# Substitutions in a nanobody directed at a bacterial ABM domain-containing protein

The target, a bacterial ABM domain-containing protein, has the sequence: MFFHVTQTSRRRKPMVYLQITLQISPANRPAAADVYKRYKAPFLEKVVGAKSKELLVRDEDVQVLHGFDTAQQANAYLKSDLFTADVVSALKPLLDAAPEVRIYQAA

The starting nanobody, numbered sequentially along its chain, is: QLQLVESGGGLVQAGGSMRLSCAASGTYVMFGAGWHRQAPGKQRELVAKIEGGRTYYDDSVKGRFTISRDNTKNTVYLQMNSLKVEDTAVYYCAARFFRPGSPEYWGQGTQVTVSS

The two are predicted to dock like this:
Amino acid sequence: MFFHVTQTSRRRKPMVYLQITLQISPANRPAAADVYKRYKAPFLEKVVGAKSKELLVRDEDVQVLHGFDTAQQANAYLKSDLFTADVVSALKPLLDAAPEVRIYQAA
Amino acid sequence: QLQLVESGGGLVQAGGSMRLSCAASGTYVMFGAGWHRQAPGKQRELVAKIEGGRTYYDDSVKGRFTISRDNTKNTVYLQMNSLKVEDTAVYYCAARFFRPGSPEYWGQGTQVTVSS
């Protein structure tokens, strides 16, 4: 007897990652984490191709790592009102330097 | 096609005021922006910058010039008061955007001429 398990979840494995790396002083880290928490659900629910969103921290910087199905969808998010009007407006006052924005294909 | 378009330059009498505008065409949002100027025979110099909620002004313009931004219009402004003949230059907008590579873009410049 053979069992076939079909997995159809759109959130299983991103094919693309959008990496946004942010220079944020220790004093601003709690506020930046609040911005991340506020917009995580809207991102996952409303952004076409969104698969995952994670906040990564180290002493030197923080990074928001966004999983997508395609690079085109990642670029469309960067142009979206959710990012340009809402997320960026909340993040700008917390930043010490220009952010790094990179798109990667998952290997 | 992201472009920066300066406007508001022209001829003004010494002691007068002028506001320059720099509007970004396209949909990527501006992170930071600045105004530079170049007088004839001189090197281009940073006049004012706004980045991450912080501002910078060159000593020669402090108290007279104010940089501001309108994120909803993707536009940066330079309000120039108490203008002097020495402020005569071509003024350039430069800005960085939230896009892959985080490149810096420059406008083509707008002439400001201050007559005595």

All structures and binding outcomes described here are computed predictions, not measurements.

Step 1. Introduced into CDR3 of the binder, Pro100 to Thr is a predicted setback for binding. The proline rests against target Leu78, on a helix, and target Val101 and Ile103, on a strand. The variant cannot be placed reliably on the target, so its contacts are unknown. Threonine may give up the ring's fit and rigidity without supplying anything in return. The starting design remains the parent.

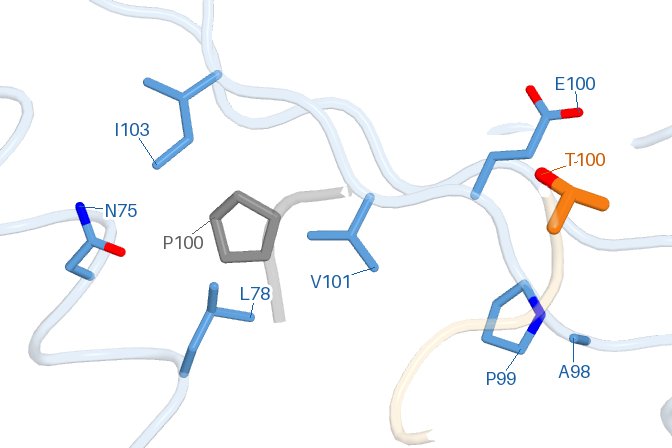
Pro100 to Thr is laid onto the parent's pose, with the old side chain gray, the new one orange and target residues, including Leu78, Val101 and Ile103, blue. Throughout, dashed lines are the polar contacts of just the one model drawn; the discussion ignores those that don't recur across predictions.

Step 2. The Ser102 to Gly variant is predicted to bind the target less well than the parent. This CDR3 serine forms a hydrogen bond to the backbone of target Pro99. Glycine has no hydroxyl and makes a loop more flexible, and either effect could matter, although the variant's position is too uncertain to tell. Serine stays.

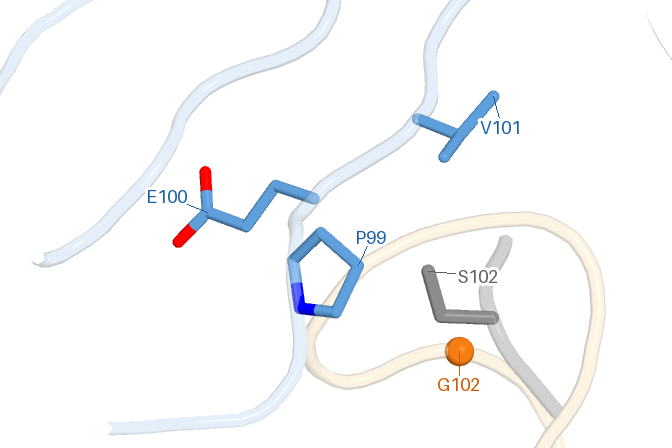
Ser102 to Gly is laid onto the parent's pose beside target Pro99, Glu100 and Val101.

Step 3. For Phe31 to Asp together with Ser102 to Tyr, the computed change in binding is a large decrease. In the parent, Phe31 of CDR1 lies on a target loop, touching its Leu95, Ala97, Ala98 and Pro99. No dependable model of the new complex emerges. Aspartate would bring a charge to this nonpolar patch, and tyrosine may be too long to reproduce the serine's hydrogen bond, but the two effects cannot be separated. Neither substitution is kept.

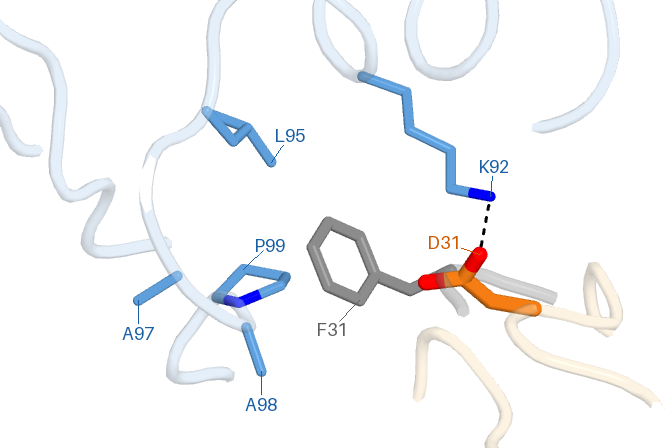
Phe31 to Asp is shown with target Leu95, Ala97, Ala98 and Pro99.

Step 4. Carrying Pro100 to Glu, the nanobody is expected to be a stronger binder than the parent. Of the proline's partners, glutamate keeps only target Ile103, and binder Tyr28 loses its hydrogen bond to target Asn75. The contacts therefore do not explain the gain. A negative charge may suit the neighborhood of target Arg102, though no salt bridge is modelled. The Glu100 variant becomes the parent.

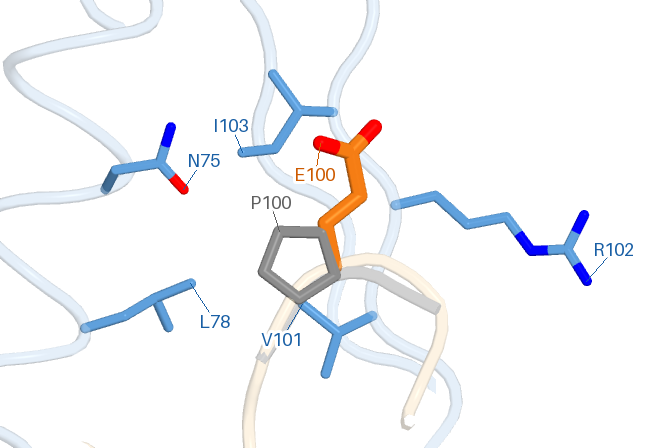
Pro100 to Glu is shown with target Leu78, Val101, Arg102 and Ile103.

Step 5. With Phe31 to Leu, predicted binding moves sharply downward. Leucine is still hydrophobic, yet the variant finds no well-defined position on the target. Nonpolar character alone thus seems insufficient here, and the target loop around Ala98 and Pro99 may need the broad, flat face of the phenyl ring. Phe31 is retained.

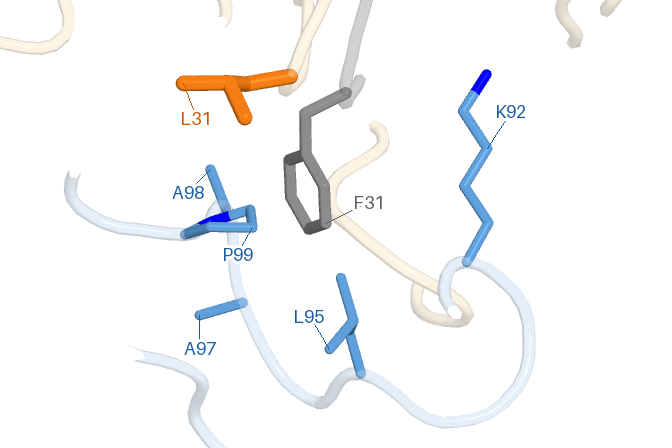
Phe31 to Leu appears beside target Leu95, Ala97, Ala98 and Pro99.

Step 6. The binder bearing Gly52 to Leu and Gly53 to Arg is predicted to hold the target better than the parent does. The two CDR2 glycines only graze target Lys92 and Leu95. Leu52 now sits against target Leu95 and Ala97, taking them over from binder Phe31, while Arg53 just brushes target Pro93. Binder Ser102 also loses a hydrogen bond to the backbone of target Val101. Better coverage of the nonpolar loop is a plausible source of the gain, but this step cannot divide the credit. Both substitutions pass into the new parent.

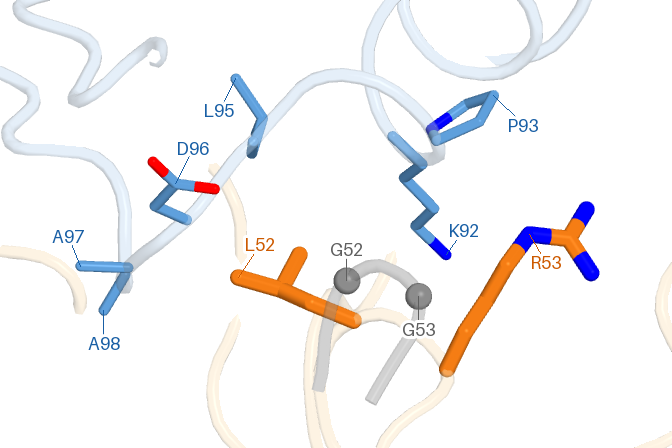
Gly52 to Leu and Gly53 to Arg are shown with target Lys92, Pro93, Leu95, Asp96 and Ala97.

Step 7. Introduced together, Phe31 to Tyr and Glu51 to Tyr are a major setback for predicted binding. Tyr31 meets target Ala98 and Pro99 just as phenylalanine does. In CDR2, Glu51 has a marginal contact with target Ala98, and its replacement has no consistent partner. These small differences do not account for so large a loss; the added hydroxyl at position 31 or the altered bulk and charge at 51 could be responsible. The parent is unchanged.

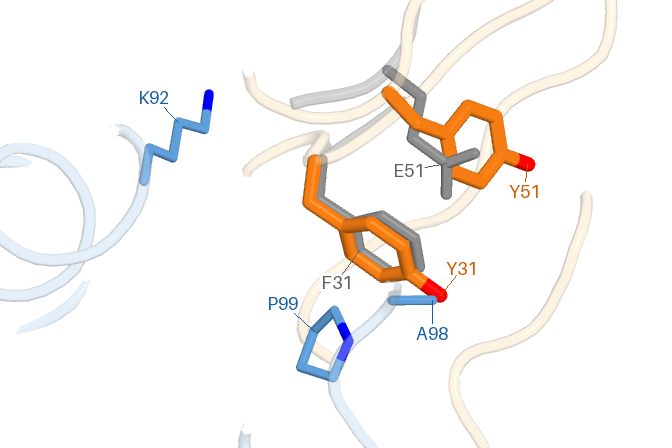
Phe31 to Tyr and Glu51 to Tyr are shown with target Lys92, Ala98 and Pro99.

Step 8. The Glu100 to Trp variant is computed to bind far worse than the parent. Glutamate lies against target Ile103, whereas the tryptophan variant yields no trustworthy arrangement of the two proteins. Loss of the charge, the bulk of the indole ring, or both may be the cause. Glu100 stays.

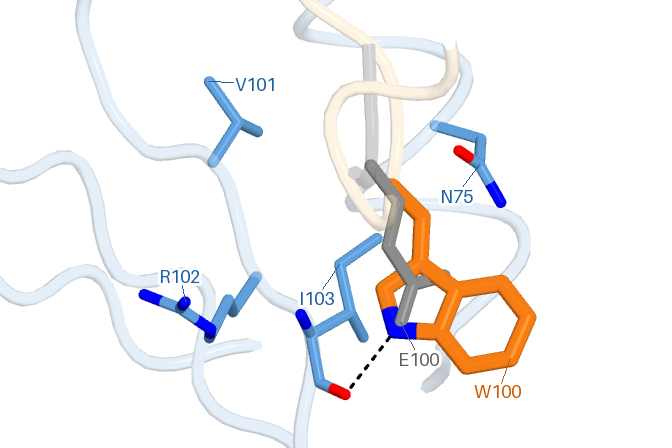
Glu100 to Trp appears with target Asn75, Val101, Arg102 and Ile103.

Step 9. For Arg99 to Gln, the predicted change in binding is a steep decrease. Both side chains at this CDR3 position make only glancing contact with target Leu78 and Val101, so direct contacts offer no explanation. The arginine may help through its charge or by holding CDR3 in shape. It is retained.

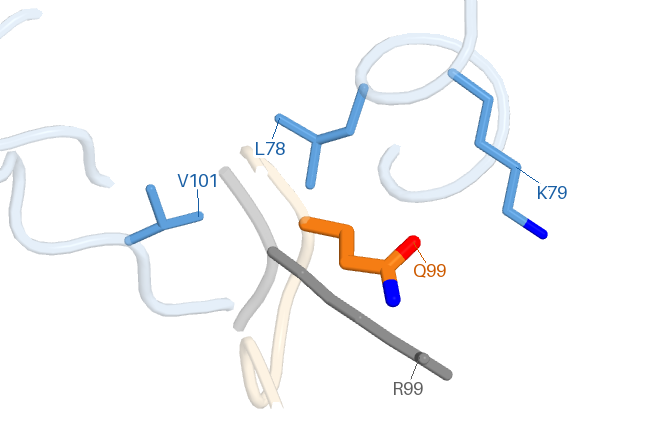
Arg99 to Gln is shown near target Leu78, Lys79 and Val101.

Step 10. Carrying Arg96 to Tyr, the nanobody is expected to be a much weaker binder than the parent. Arg96, near the beginning of CDR3, scarcely reaches target Ala98, yet the variant has no reliable binding position. So faint a contact cannot explain the result, which suggests an indirect role such as supporting the loop. The substitution is dropped.

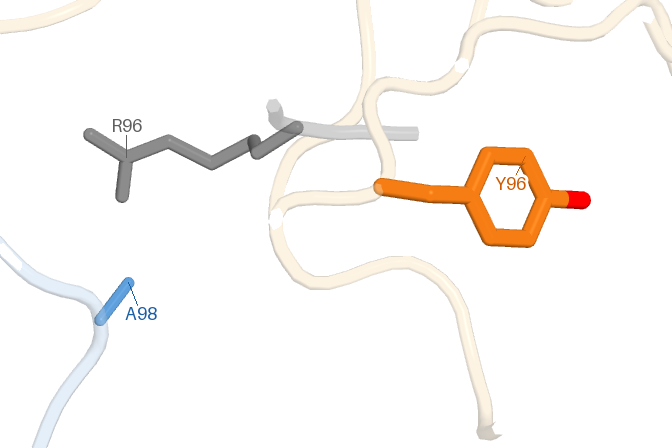
Arg96 to Tyr is shown near target Ala98.

Step 11. With Phe98 to Trp, predicted binding moves upward. In the parent, this CDR3 phenylalanine touches target Phe83, Val88 and Pro99. Tryptophan keeps those partners and also reaches target Leu95 and the target strand residues Ile20 and Leu22. The larger ring appears to fill a hydrophobic pocket between helix, strand and loop more completely, enough to outweigh the loss of a hydrogen bond from the backbone of binder Met30 to target Lys92. The Trp98 variant becomes the parent.

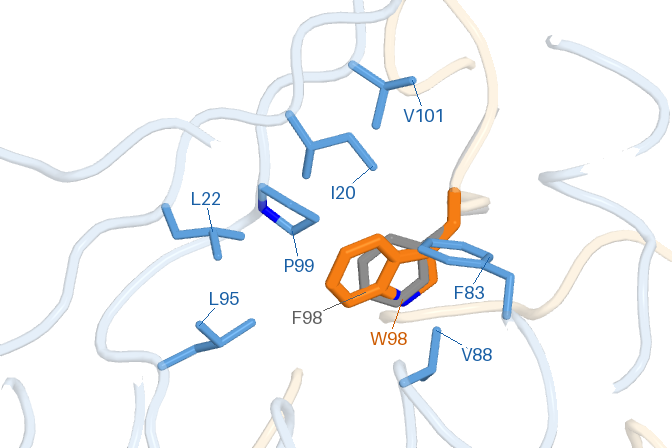
Phe98 to Trp is shown among target Ile20, Leu22, Phe83, Val88, Leu95 and Pro99.

Step 12. The binder bearing Leu52 to Gly is modelled as holding the target less well than the parent. Packing against target Leu95 and Ala97 gives way to faint contact with target Lys92 and Leu95, and binder Arg53 loses a hydrogen bond that it makes in this parent to the backbone of target Leu95. Binder Met30 regains its bond to target Lys92, and binder Asn71 settles against that lysine, but these apparently do not compensate. This reversal isolates one half of step 6 and indicates that the leucine itself contributes. Leu52 stays.

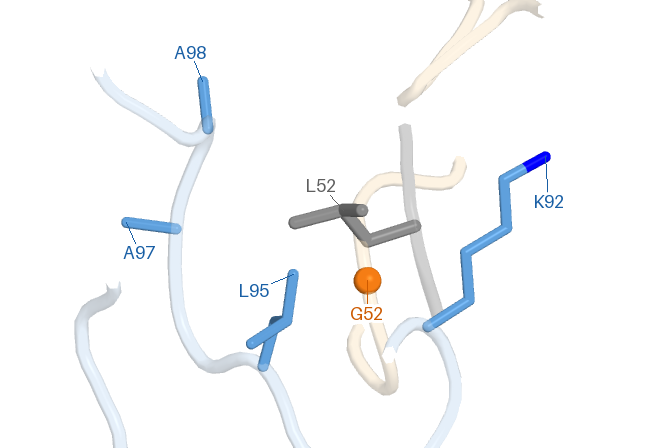
Leu52 to Gly appears with target Lys92, Leu95, Ala97 and Ala98.

Step 13. Introduced as a pair, Trp98 to Phe and Ser102 to Gly are a large predicted setback. The smaller ring no longer reaches target Ile20, Leu22 or Leu95, and glycine lacks the serine's hydrogen bond to the backbone of target Pro99. Binder Thr27 also leaves target Lys79, while binder Met30 recovers its bond to target Lys92. Steps 2 and 11 suggest that both substitutions cost something, and neither is carried forward.

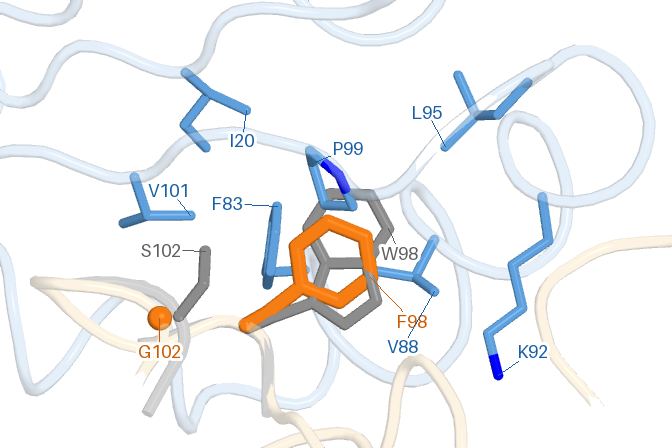
Trp98 to Phe and Ser102 to Gly are shown with target Ile20, Phe83, Val88, Leu95, Pro99 and Val101.

Step 14. The variant with Val29 to Ile and Glu51 to Thr is predicted to bind far worse than the parent. Val29 of CDR1 lies against the target helix residues Thr84 and Val88, of which isoleucine keeps only Val88. Thr51 loses the glutamate's slight contact with target Ala98, and binder Trp98 no longer touches target Ile20. The extra bulk at position 29 might disturb the neighboring pocket, but Glu51 is also replaced in the unfavorable step 7, so either substitution could be responsible. Both are discarded.

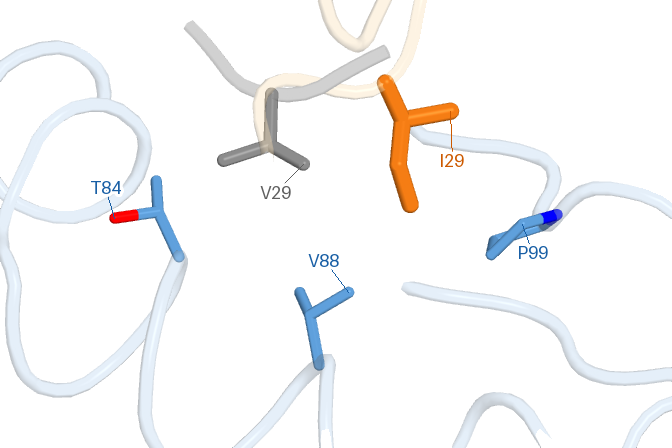
Val29 to Ile is shown with target Thr84, Val88 and Pro99.

Step 15. For Tyr28 to Phe combined with Glu100 to Pro, computed binding decreases greatly. In CDR1, Phe28 preserves the tyrosine's packing against target Leu78 and Lys79, while proline touches target Leu78 and Val101 as well as Ile103. Elsewhere, binder Thr27 parts from target Lys79, binder Arg53 loses the salt bridge it makes in the parent with target Asp96, and binder Ser102 loses its bond to target Pro99. Such scattered losses suggest a shift in how the nanobody sits. The result agrees with step 4, although the role of the tyrosine hydroxyl remains unresolved. The parent stands.

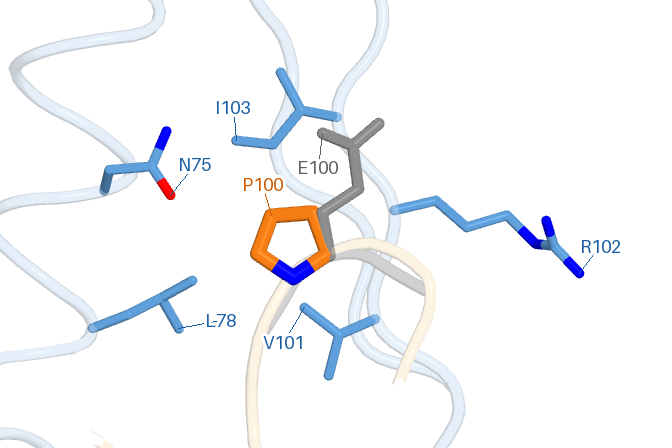
Glu100 to Pro appears with target Leu78, Val101, Arg102 and Ile103.

Step 16. Carrying Glu100 to Phe, the nanobody is expected to be a far weaker binder than the parent. The ring keeps target Ile103 and adds target Leu18, Ala74, Asn75 and Leu78. Hydrogen bonds also return between binder Tyr28 and target Asn75, and between binder Ser102 and the backbone of target Val101. These richer contacts do not explain the loss. Taken with the other variants at position 100, the result suggests that an acidic side chain matters more here than extensive packing. Glu100 is kept.

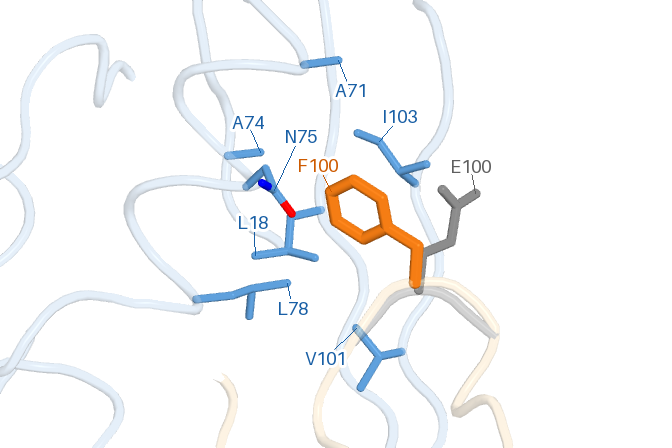
Glu100 to Phe is shown among target Leu18, Ala74, Asn75, Leu78 and Ile103.

Step 17. With Trp98 to Phe and Glu100 to Val, predicted binding moves steeply downward. Phenylalanine again gives up target Ile20, Leu22 and Leu95 as binder Met30 regains its bond to target Lys92. Valine touches target Ile103 as glutamate does, but carries no charge. A less completely filled pocket and the missing carboxylate may both contribute. Neither substitution is kept.

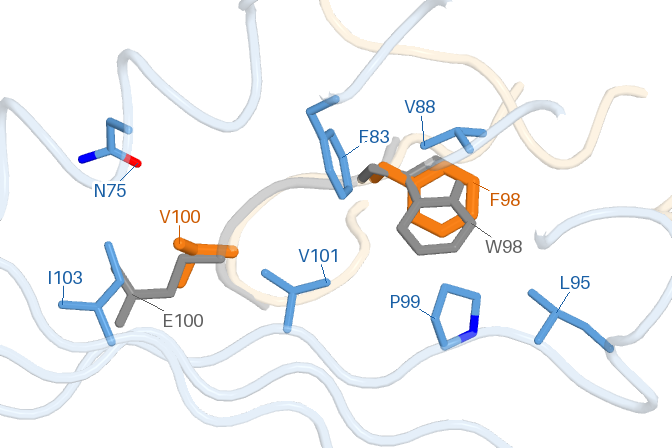
Trp98 to Phe and Glu100 to Val are shown with target Phe83, Val88, Leu95, Pro99 and Ile103.

The best design overall is the one made in step 11, which carries Gly52 to Leu, Gly53 to Arg, Phe98 to Trp and Pro100 to Glu. It is predicted to bind far better than the starting nanobody, and its interface is modelled with moderate confidence.

Its sequence is: QLQLVESGGGLVQAGGSMRLSCAASGTYVMFGAGWHRQAPGKQRELVAKIELRRTYYDDSVKGRFTISRDNTKNTVYLQMNSLKVEDTAVYYCAARFWREGSPEYWGQGTQVTVSS

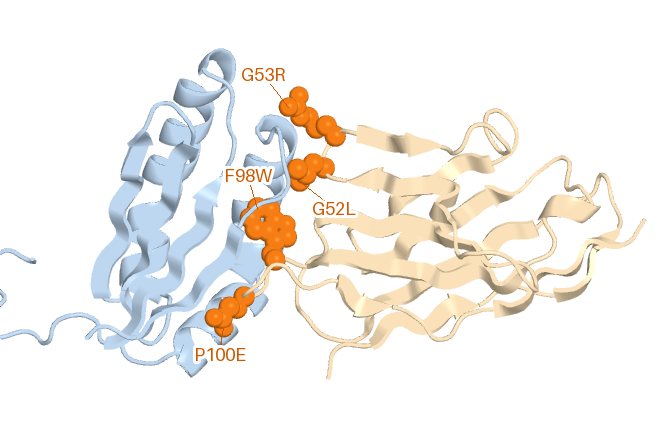
The whole final complex is shown with the target pale blue, the binder pale orange and the side chains that differ from the start as orange spheres.

Against this target, the predictions favor a binder that fills the hydrophobic pocket and covers the adjoining loop. Tryptophan at binder position 98 reaches target Ile20, Leu22, Phe83, Val88, Leu95 and Pro99. Leucine at 52 covers target Leu95 and Ala97, and phenylalanine at 31 covers target Ala98 and Pro99. Binder Thr27, Tyr28 and Val29 lie along the target's helical surface, although their individual contributions are not isolated.

Around this nonpolar center, the favored side chains are polar. Glutamate is preferred at binder position 100, beside target Ile103, and serine at 102 bonds to the backbone of target Pro99, next to a backbone hydrogen bond between binder Gly101 and target Val101. In the final model, binder Arg53 pairs with target Asp96 and bonds to the backbone of target Pro93 and Leu95, while framework Asn71 of the binder bonds to target Lys92; neither is tested alone.

The predictions disfavor glycine at binder positions 52 and 102, leucine at 31, a smaller ring at 98 and large aromatic side chains at 100. They also favor keeping binder Arg96 and Arg99, and possibly Glu51, even though these residues hardly meet the target.